User: How can a binder cover a greasy, mostly helical patch of isoleucine, valine, leucine and methionine while accommodating the charged residues around it? The target is a STAS domain-containing protein from Planctomycetota, and the design is a 63-residue minibinder.

Target: MMSSSSGSVPVSTPTPSQSTGTSLFVNFENDGAVLIARMVGPNIGQRESEIIVQAFKAALDADRDSRHLLVDMSEVTFMNSMGIGMLVDIRSQAAGKKMNLVMGGVKAELEQLLKMVRLDKLFTICTNDKQLAKALKKR

Starting binder: QYNLEEKIRDFEDMIEALEEKLKRLRASGKGDPEEERRIERFLSDFRARREELIMELKEAQSQ

In silico complex, binder last:
Amino acid sequence: MMSSSSGSVPVSTPTPSQSTGTSLFVNFENDGAVLIARMVGPNIGQRESEIIVQAFKAALDADRDSRHLLVDMSEVTFMNSMGIGMLVDIRSQAAGKKMNLVMGGVKAELEQLLKMVRLDKLFTICTNDKQLAKALKKR
Amino acid sequence: QYNLEEKIRDFEDMIEALEEKLKRLRASGKGDPEEERRIERFLSDFRARREELIMELKEAQSQ
Repeated sequence: MMSSSSGSVPVSTPTPSQSTGTSLFVNFENDGAVLIARMVGPNIGQRESEIIVQAFKAALDADRDSRHLLVDMSEVTFMNSMGIGMLVDIRSQAAGKKMNLVMGGVKAELEQLLKMVRLDKLFTICTNDKQLAKALKKR
Repeated sequence: QYNLEEKIRDFEDMIEALEEKLKRLRASGKGDPEEERRIERFLSDFRARREELIMELKEAQSQ
């Protein structure tokens, strides 16, 4: 019986692949060097943006060695000005942690909004799996 | 690290982009009124947000 005689079960190896910051509007998971933030759609307005910004702060503070932050926008069809402000805040947080920020799953209508405000110059925006793999590979 | 100045710069860049777009739409005389109203709403909101960040920056600097 190993359960209690010569020491505890040696299972203290932490596994980083767990949902660490679940909120109503975004879910986080780790995949190696990539922290994945899956946005919950379809709309991101003021209330959603405020909650999401705090969830990102908690997730980024959770002390992982992720080198990339992937923001998955595939469920998002619409954002107002507050949602755009949220993206600015997320960019600032990622820069503070020296993470490579990548947006994936961006639908055509949302991409046009990002271009209208010239946010497309500040983010790596991927519209297909090939672009996404390249952006996360960084040689 | 709190980077208020960088966020203010991002909002300034977005405001400039929208002001330029609105100017071109108005000059063309063929602008879609719905698009102009949408841009004006974004401008109003971005200007307000920039002002809030400036006040936060001033408060942070006065301690």

Expert: Each substitution has to be weighed for shape, burial and charge. All structures and outcomes here are computed, and none has experimental confirmation.

User: In the binder's first helix, A17 rests against target R118. Does A17E improve predicted binding?

Expert: No, it makes predicted binding worse. The glutamate forms a salt bridge with R118, so the contacts alone don't explain the loss. A17 stays.

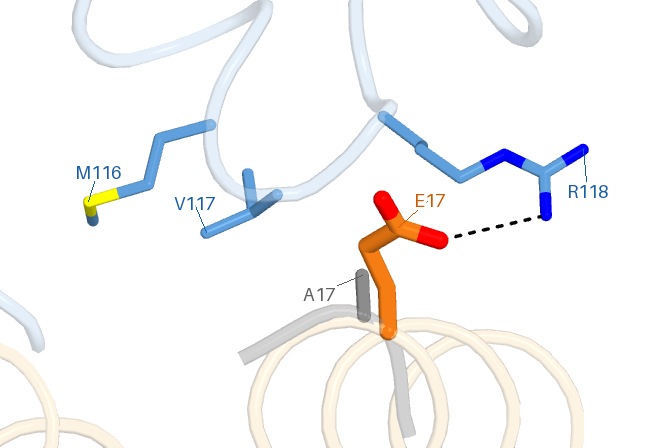
A17E near target M116, V117 and R118, with the old side chain gray, the new one orange and target residues blue. In every panel, a dashed line is a polar contact in that particular model; the description keeps to bonds found in a majority of the models.

User: Binder M14 lies among target I84, V88, V117 and L119. Explain what M14Q does together with A17I, beside target R118.

Expert: The pair greatly impairs predicted binding and is dropped. The binder has no reliable placement. Putting a polar amide in a hydrophobic patch may be responsible, but this step doesn't separate the substitutions.

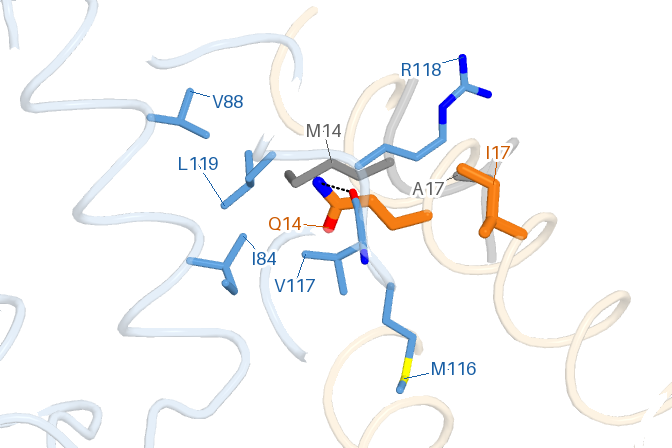
M14Q and A17I with target I84, V88, M116, V117, R118 and L119.

User: Binder E6 forms a salt bridge with target R91. How does binding shift, if at all, with E6R plus M14N?

Expert: It is predicted to shift far downward, with no dependable pose. Arginine could repel R91, and asparagine is short and polar for methionine's site; either might contribute. The starting sequence remains the working design.

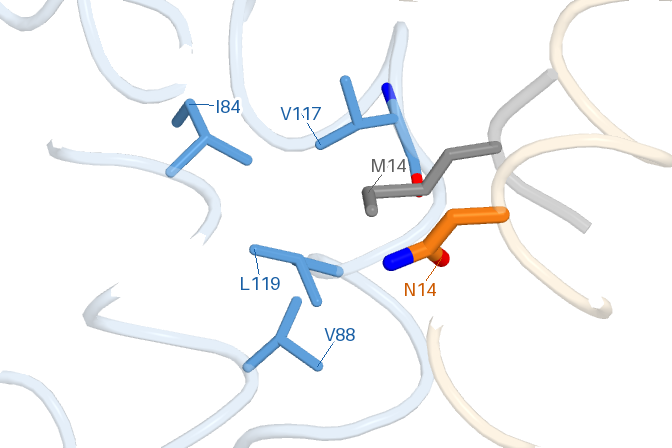
M14N with target I84, V88, V117 and L119.

User: Binder F11, in the first helix, touches target V88. Does F11Y improve binding?

Expert: Yes, in the prediction, and Y11 enters the working design. The ring still meets V88. Binder I39 gains contact with target M116, while binder F42 loses M116 and F46 loses target V117. The added hydroxyl may favor a slightly different seating, though the contacts give no clear cause.

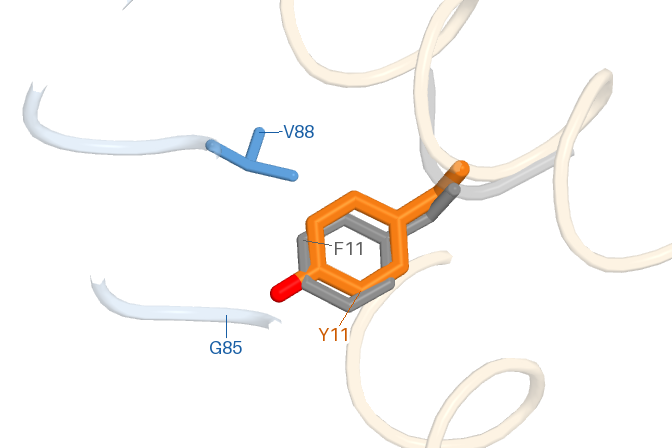
F11Y with target G85 and V88.

User: Binder E6 pairs with target R91, while K7 pairs with target D89 and touches V88 and S92. Explain what E6M with K7M does.

Expert: It enhances modelled binding, and both are carried forward. M6 lies against target R91, S92 and A95, and M7 against V88, D89 and S92. Binder F46 also regains target V117. Flexible nonpolar chains may cover this edge well enough to outweigh the lost salt bridges, but neither can be credited alone.

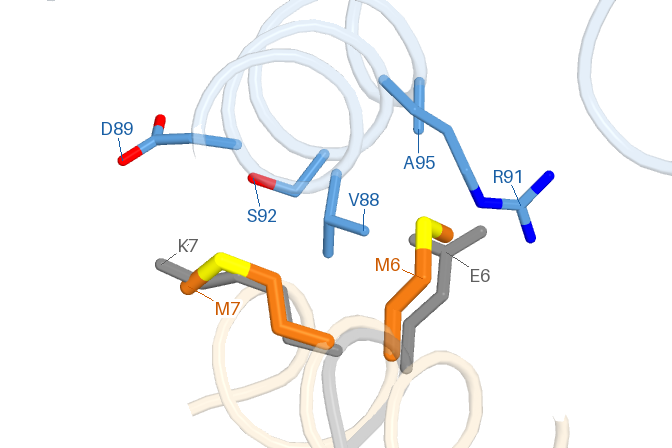
E6M and K7M with target V88, D89, R91, S92 and A95.

User: G29, in the binder's loop, has no lasting target contact. Can you tell me how binding shifts, if at all, with G29A?

Expert: Predicted binding doesn't shift appreciably. Alanine also stays clear of the target, which probably explains it. G29 is retained.

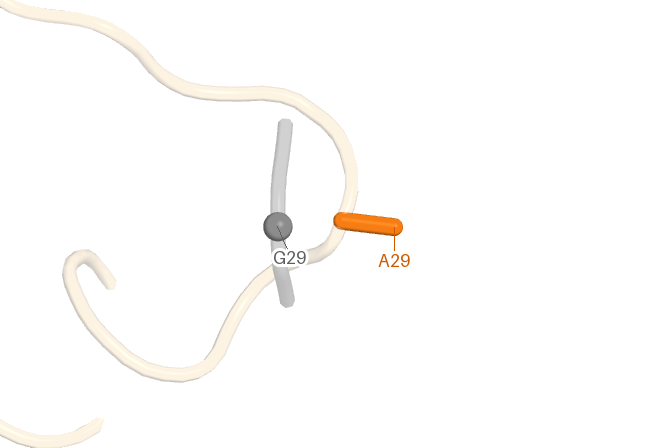
G29A, with no target residue near enough to draw.

User: Binder N3 touches target S92, whereas K58, in the second helix, makes no regular contact. Does N3Q with K58A improve binding?

Expert: No, it's predicted to be roughly neutral, and neither is kept. Q3 still touches S92 and A58 remains off the interface, so the longer amide seems to add nothing.

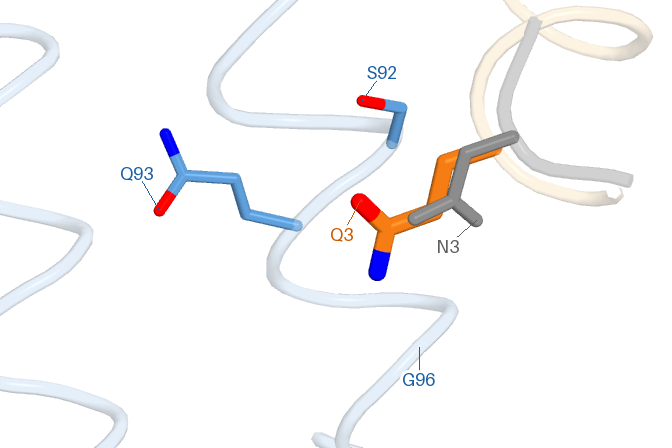
N3Q with target S92, Q93 and G96.

User: Binder L18, in the first helix, sits against target M116 and V117. Explain what L18F does.

Expert: It impairs computed binding, so leucine stays. Phenylalanine reaches the same residues, but its broad, rigid ring may fit them less comfortably.

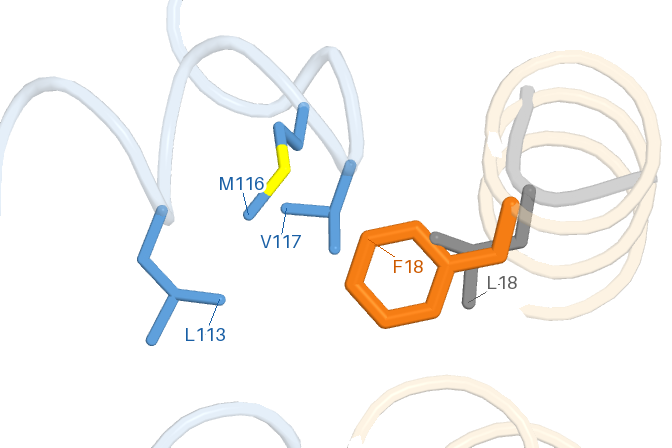
L18F with target L113, M116 and V117.

User: Binder D10 touches target V88 and forms a salt bridge with R91. How does binding respond to D10V combined with L18I, beside target M116 and V117?

Expert: It shifts downward in the prediction, and the pair is set aside. V10 touches target V88 and L122 but loses R91, as does binder M6. I18 keeps only V117, and binder R24 comes near the like-charged target R118. Lost packing or less favorable electrostatics could each contribute.

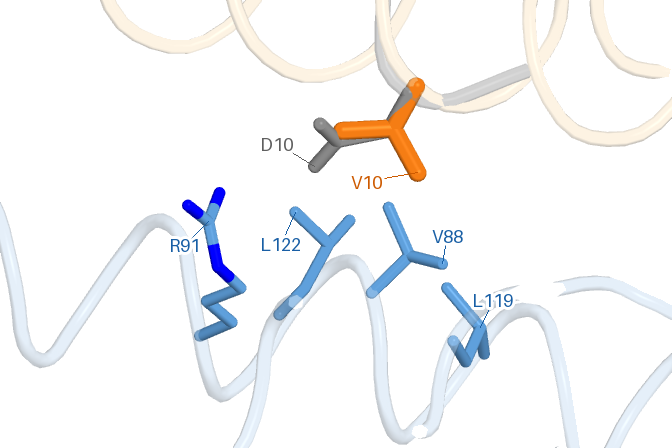
D10V with target V88, R91, L119 and L122.

User: Does N3G, removing the binder side chain next to target S92, improve binding?

Expert: No, the modelled effect is roughly neutral. Glycine makes a backbone hydrogen bond to S92, suggesting this side chain is dispensable. The working design keeps N3.

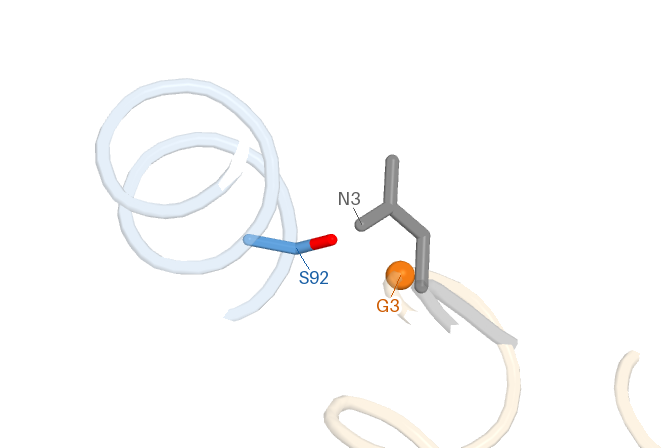
N3G with target S92.

User: Explain what M14F does where the binder's methionine meets target I84, V88, V117 and L119.

Expert: It impairs predicted binding and is not adopted. The ring keeps those partners and adds target L122, while binder M6 loses target S92. Its bulk may nudge the helix out of position.

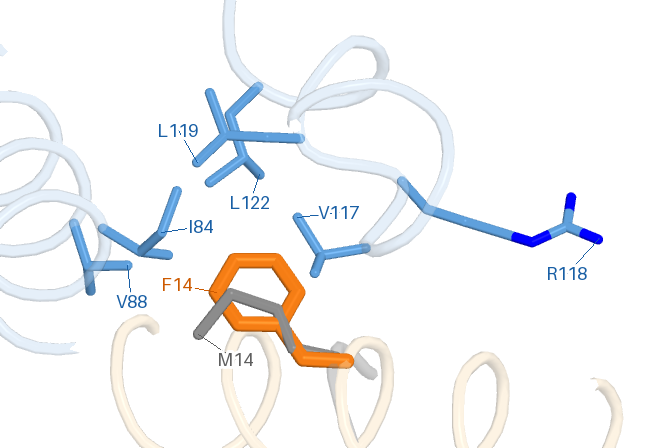
M14F with target I84, V88, V117, R118, L119 and L122.

User: In that same hydrophobic patch, how does binding shift, if at all, with M14Y?

Expert: Computed binding shifts sharply downward, and no trustworthy pose emerges. Tyrosine probably combines the ring's awkward shape with the cost of burying a hydroxyl. M14 stays.

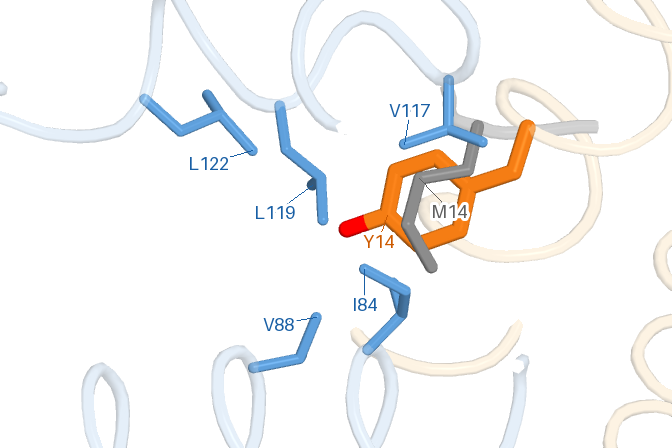
M14Y with target I84, V88, V117, L119 and L122.

User: Binder D10 meets target V88 and R91, while E34, in the second helix, has no settled partner there. Does D10T with E34P improve binding?

Expert: No, it's expected to be about neutral, so neither is retained. T10 touches only V88, and P34 stays off the target. The salt bridge to R91 therefore seems inessential.

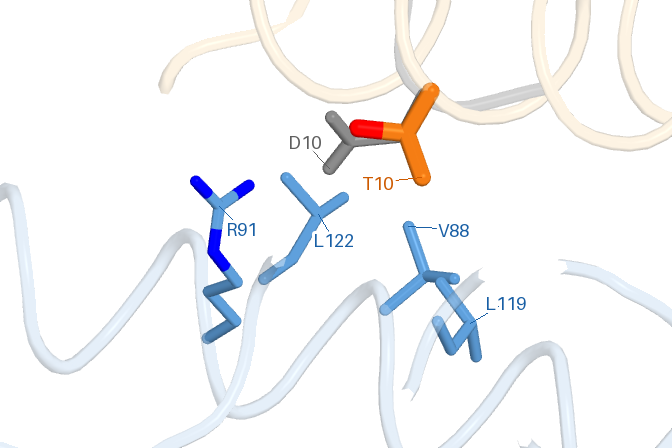
D10T with target V88, R91, L119 and L122.

User: Binder R9 and K58, on different helices, lack consistent target contacts. Explain what R9E with K58R does.

Expert: It leaves predicted binding essentially unchanged. Neither new residue engages the target, which is probably why even a charge reversal is tolerated. The working design stands.

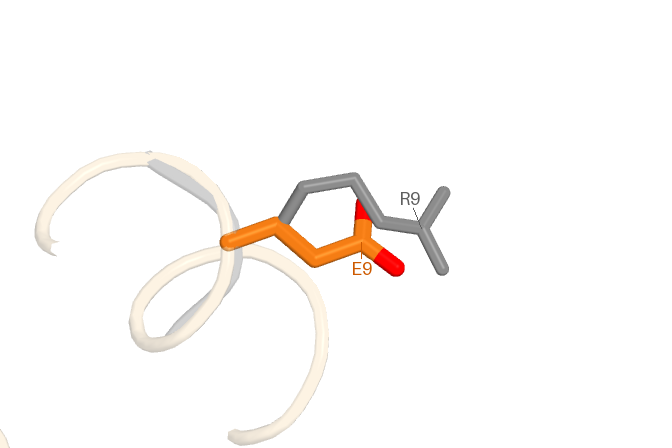
R9E, with no target residue within drawing distance.

User: Binder L18 touches target M116 and V117, and F42, in the second helix, touches target S81 and L113. Which way, if any, does binding move with L18I plus F42N?

Expert: It moves downward in the prediction, and both are discarded. I18 loses M116, and N42 only grazes S81 and M116, although binder A17 gains target V117 and D45 gains target M82. Thinner hydrophobic coverage is a plausible cause, but this step cannot assign it to one substitution.

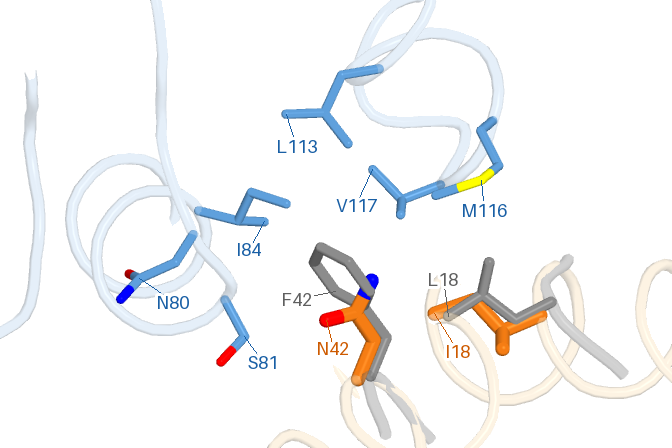
L18I and F42N with target N80, S81, I84, L113, M116 and V117.

User: Does L18N alone, at the binder's contact with target M116 and V117, improve binding?

Expert: No, it makes predicted binding far worse, so L18 remains. Asparagine touches V117 and hydrogen bonds to its backbone but loses M116. Binder K21 also loses M116, and F46 loses target S81. The hydrogen bond apparently cannot replace leucine's nonpolar fit.

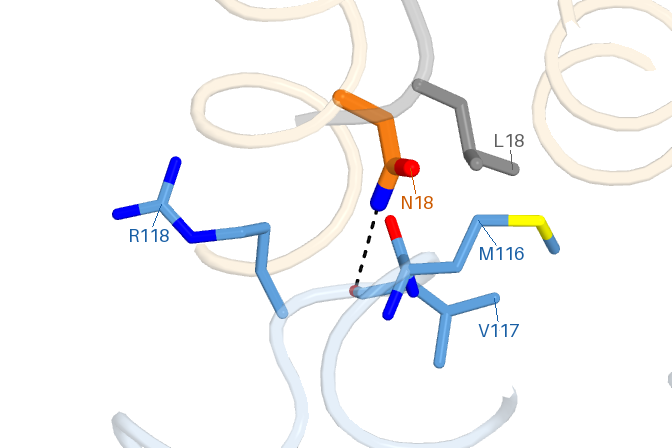
L18N with target M116, V117 and R118.

User: Which design is best overall?

Expert: The one carrying E6M, K7M and F11Y. It is predicted to bind far better than the start, with a confidently modelled interface.

Its sequence is: QYNLEMMIRDYEDMIEALEEKLKRLRASGKGDPEEERRIERFLSDFRARREELIMELKEAQSQ

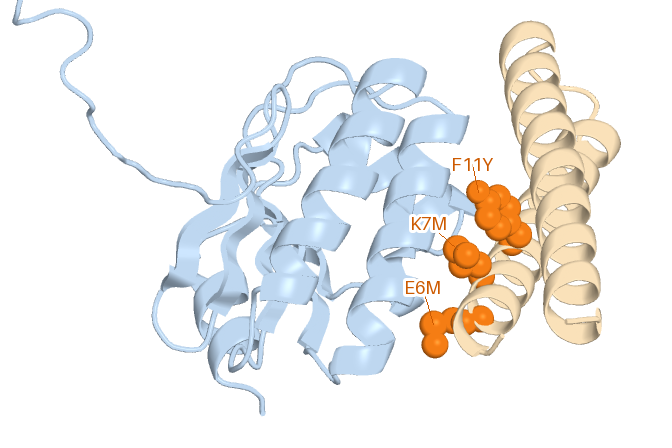
The final complex, with the target pale blue, the binder pale orange and side chains that differ from the start as orange spheres.

User: What does this target want from a binder?

Expert: The predictions favor nonpolar side chains of particular shapes at the center: flexible methionine at binder position 14 against target I84, V88, V117 and L119, and leucine at 18 against target M116 and V117. They also favor tyrosine at 11 beside target V88, and methionines at 6 and 7, as a pair, along the target helix from V88 to A95.

The binder's second helix completes the modelled interface, with F42 on target S81 and L113, F46 on S81, I84 and V117, and D45 hydrogen bonding to S81, though none is varied alone. Binder position 3 and the remote positions tried appear tolerant.

The predictions argue against aromatic rings or polar amides at binder positions 14 and 18, and against glutamate at 17. Here a new salt bridge or hydrogen bond seems to count for less than a well-fitted hydrophobic surface.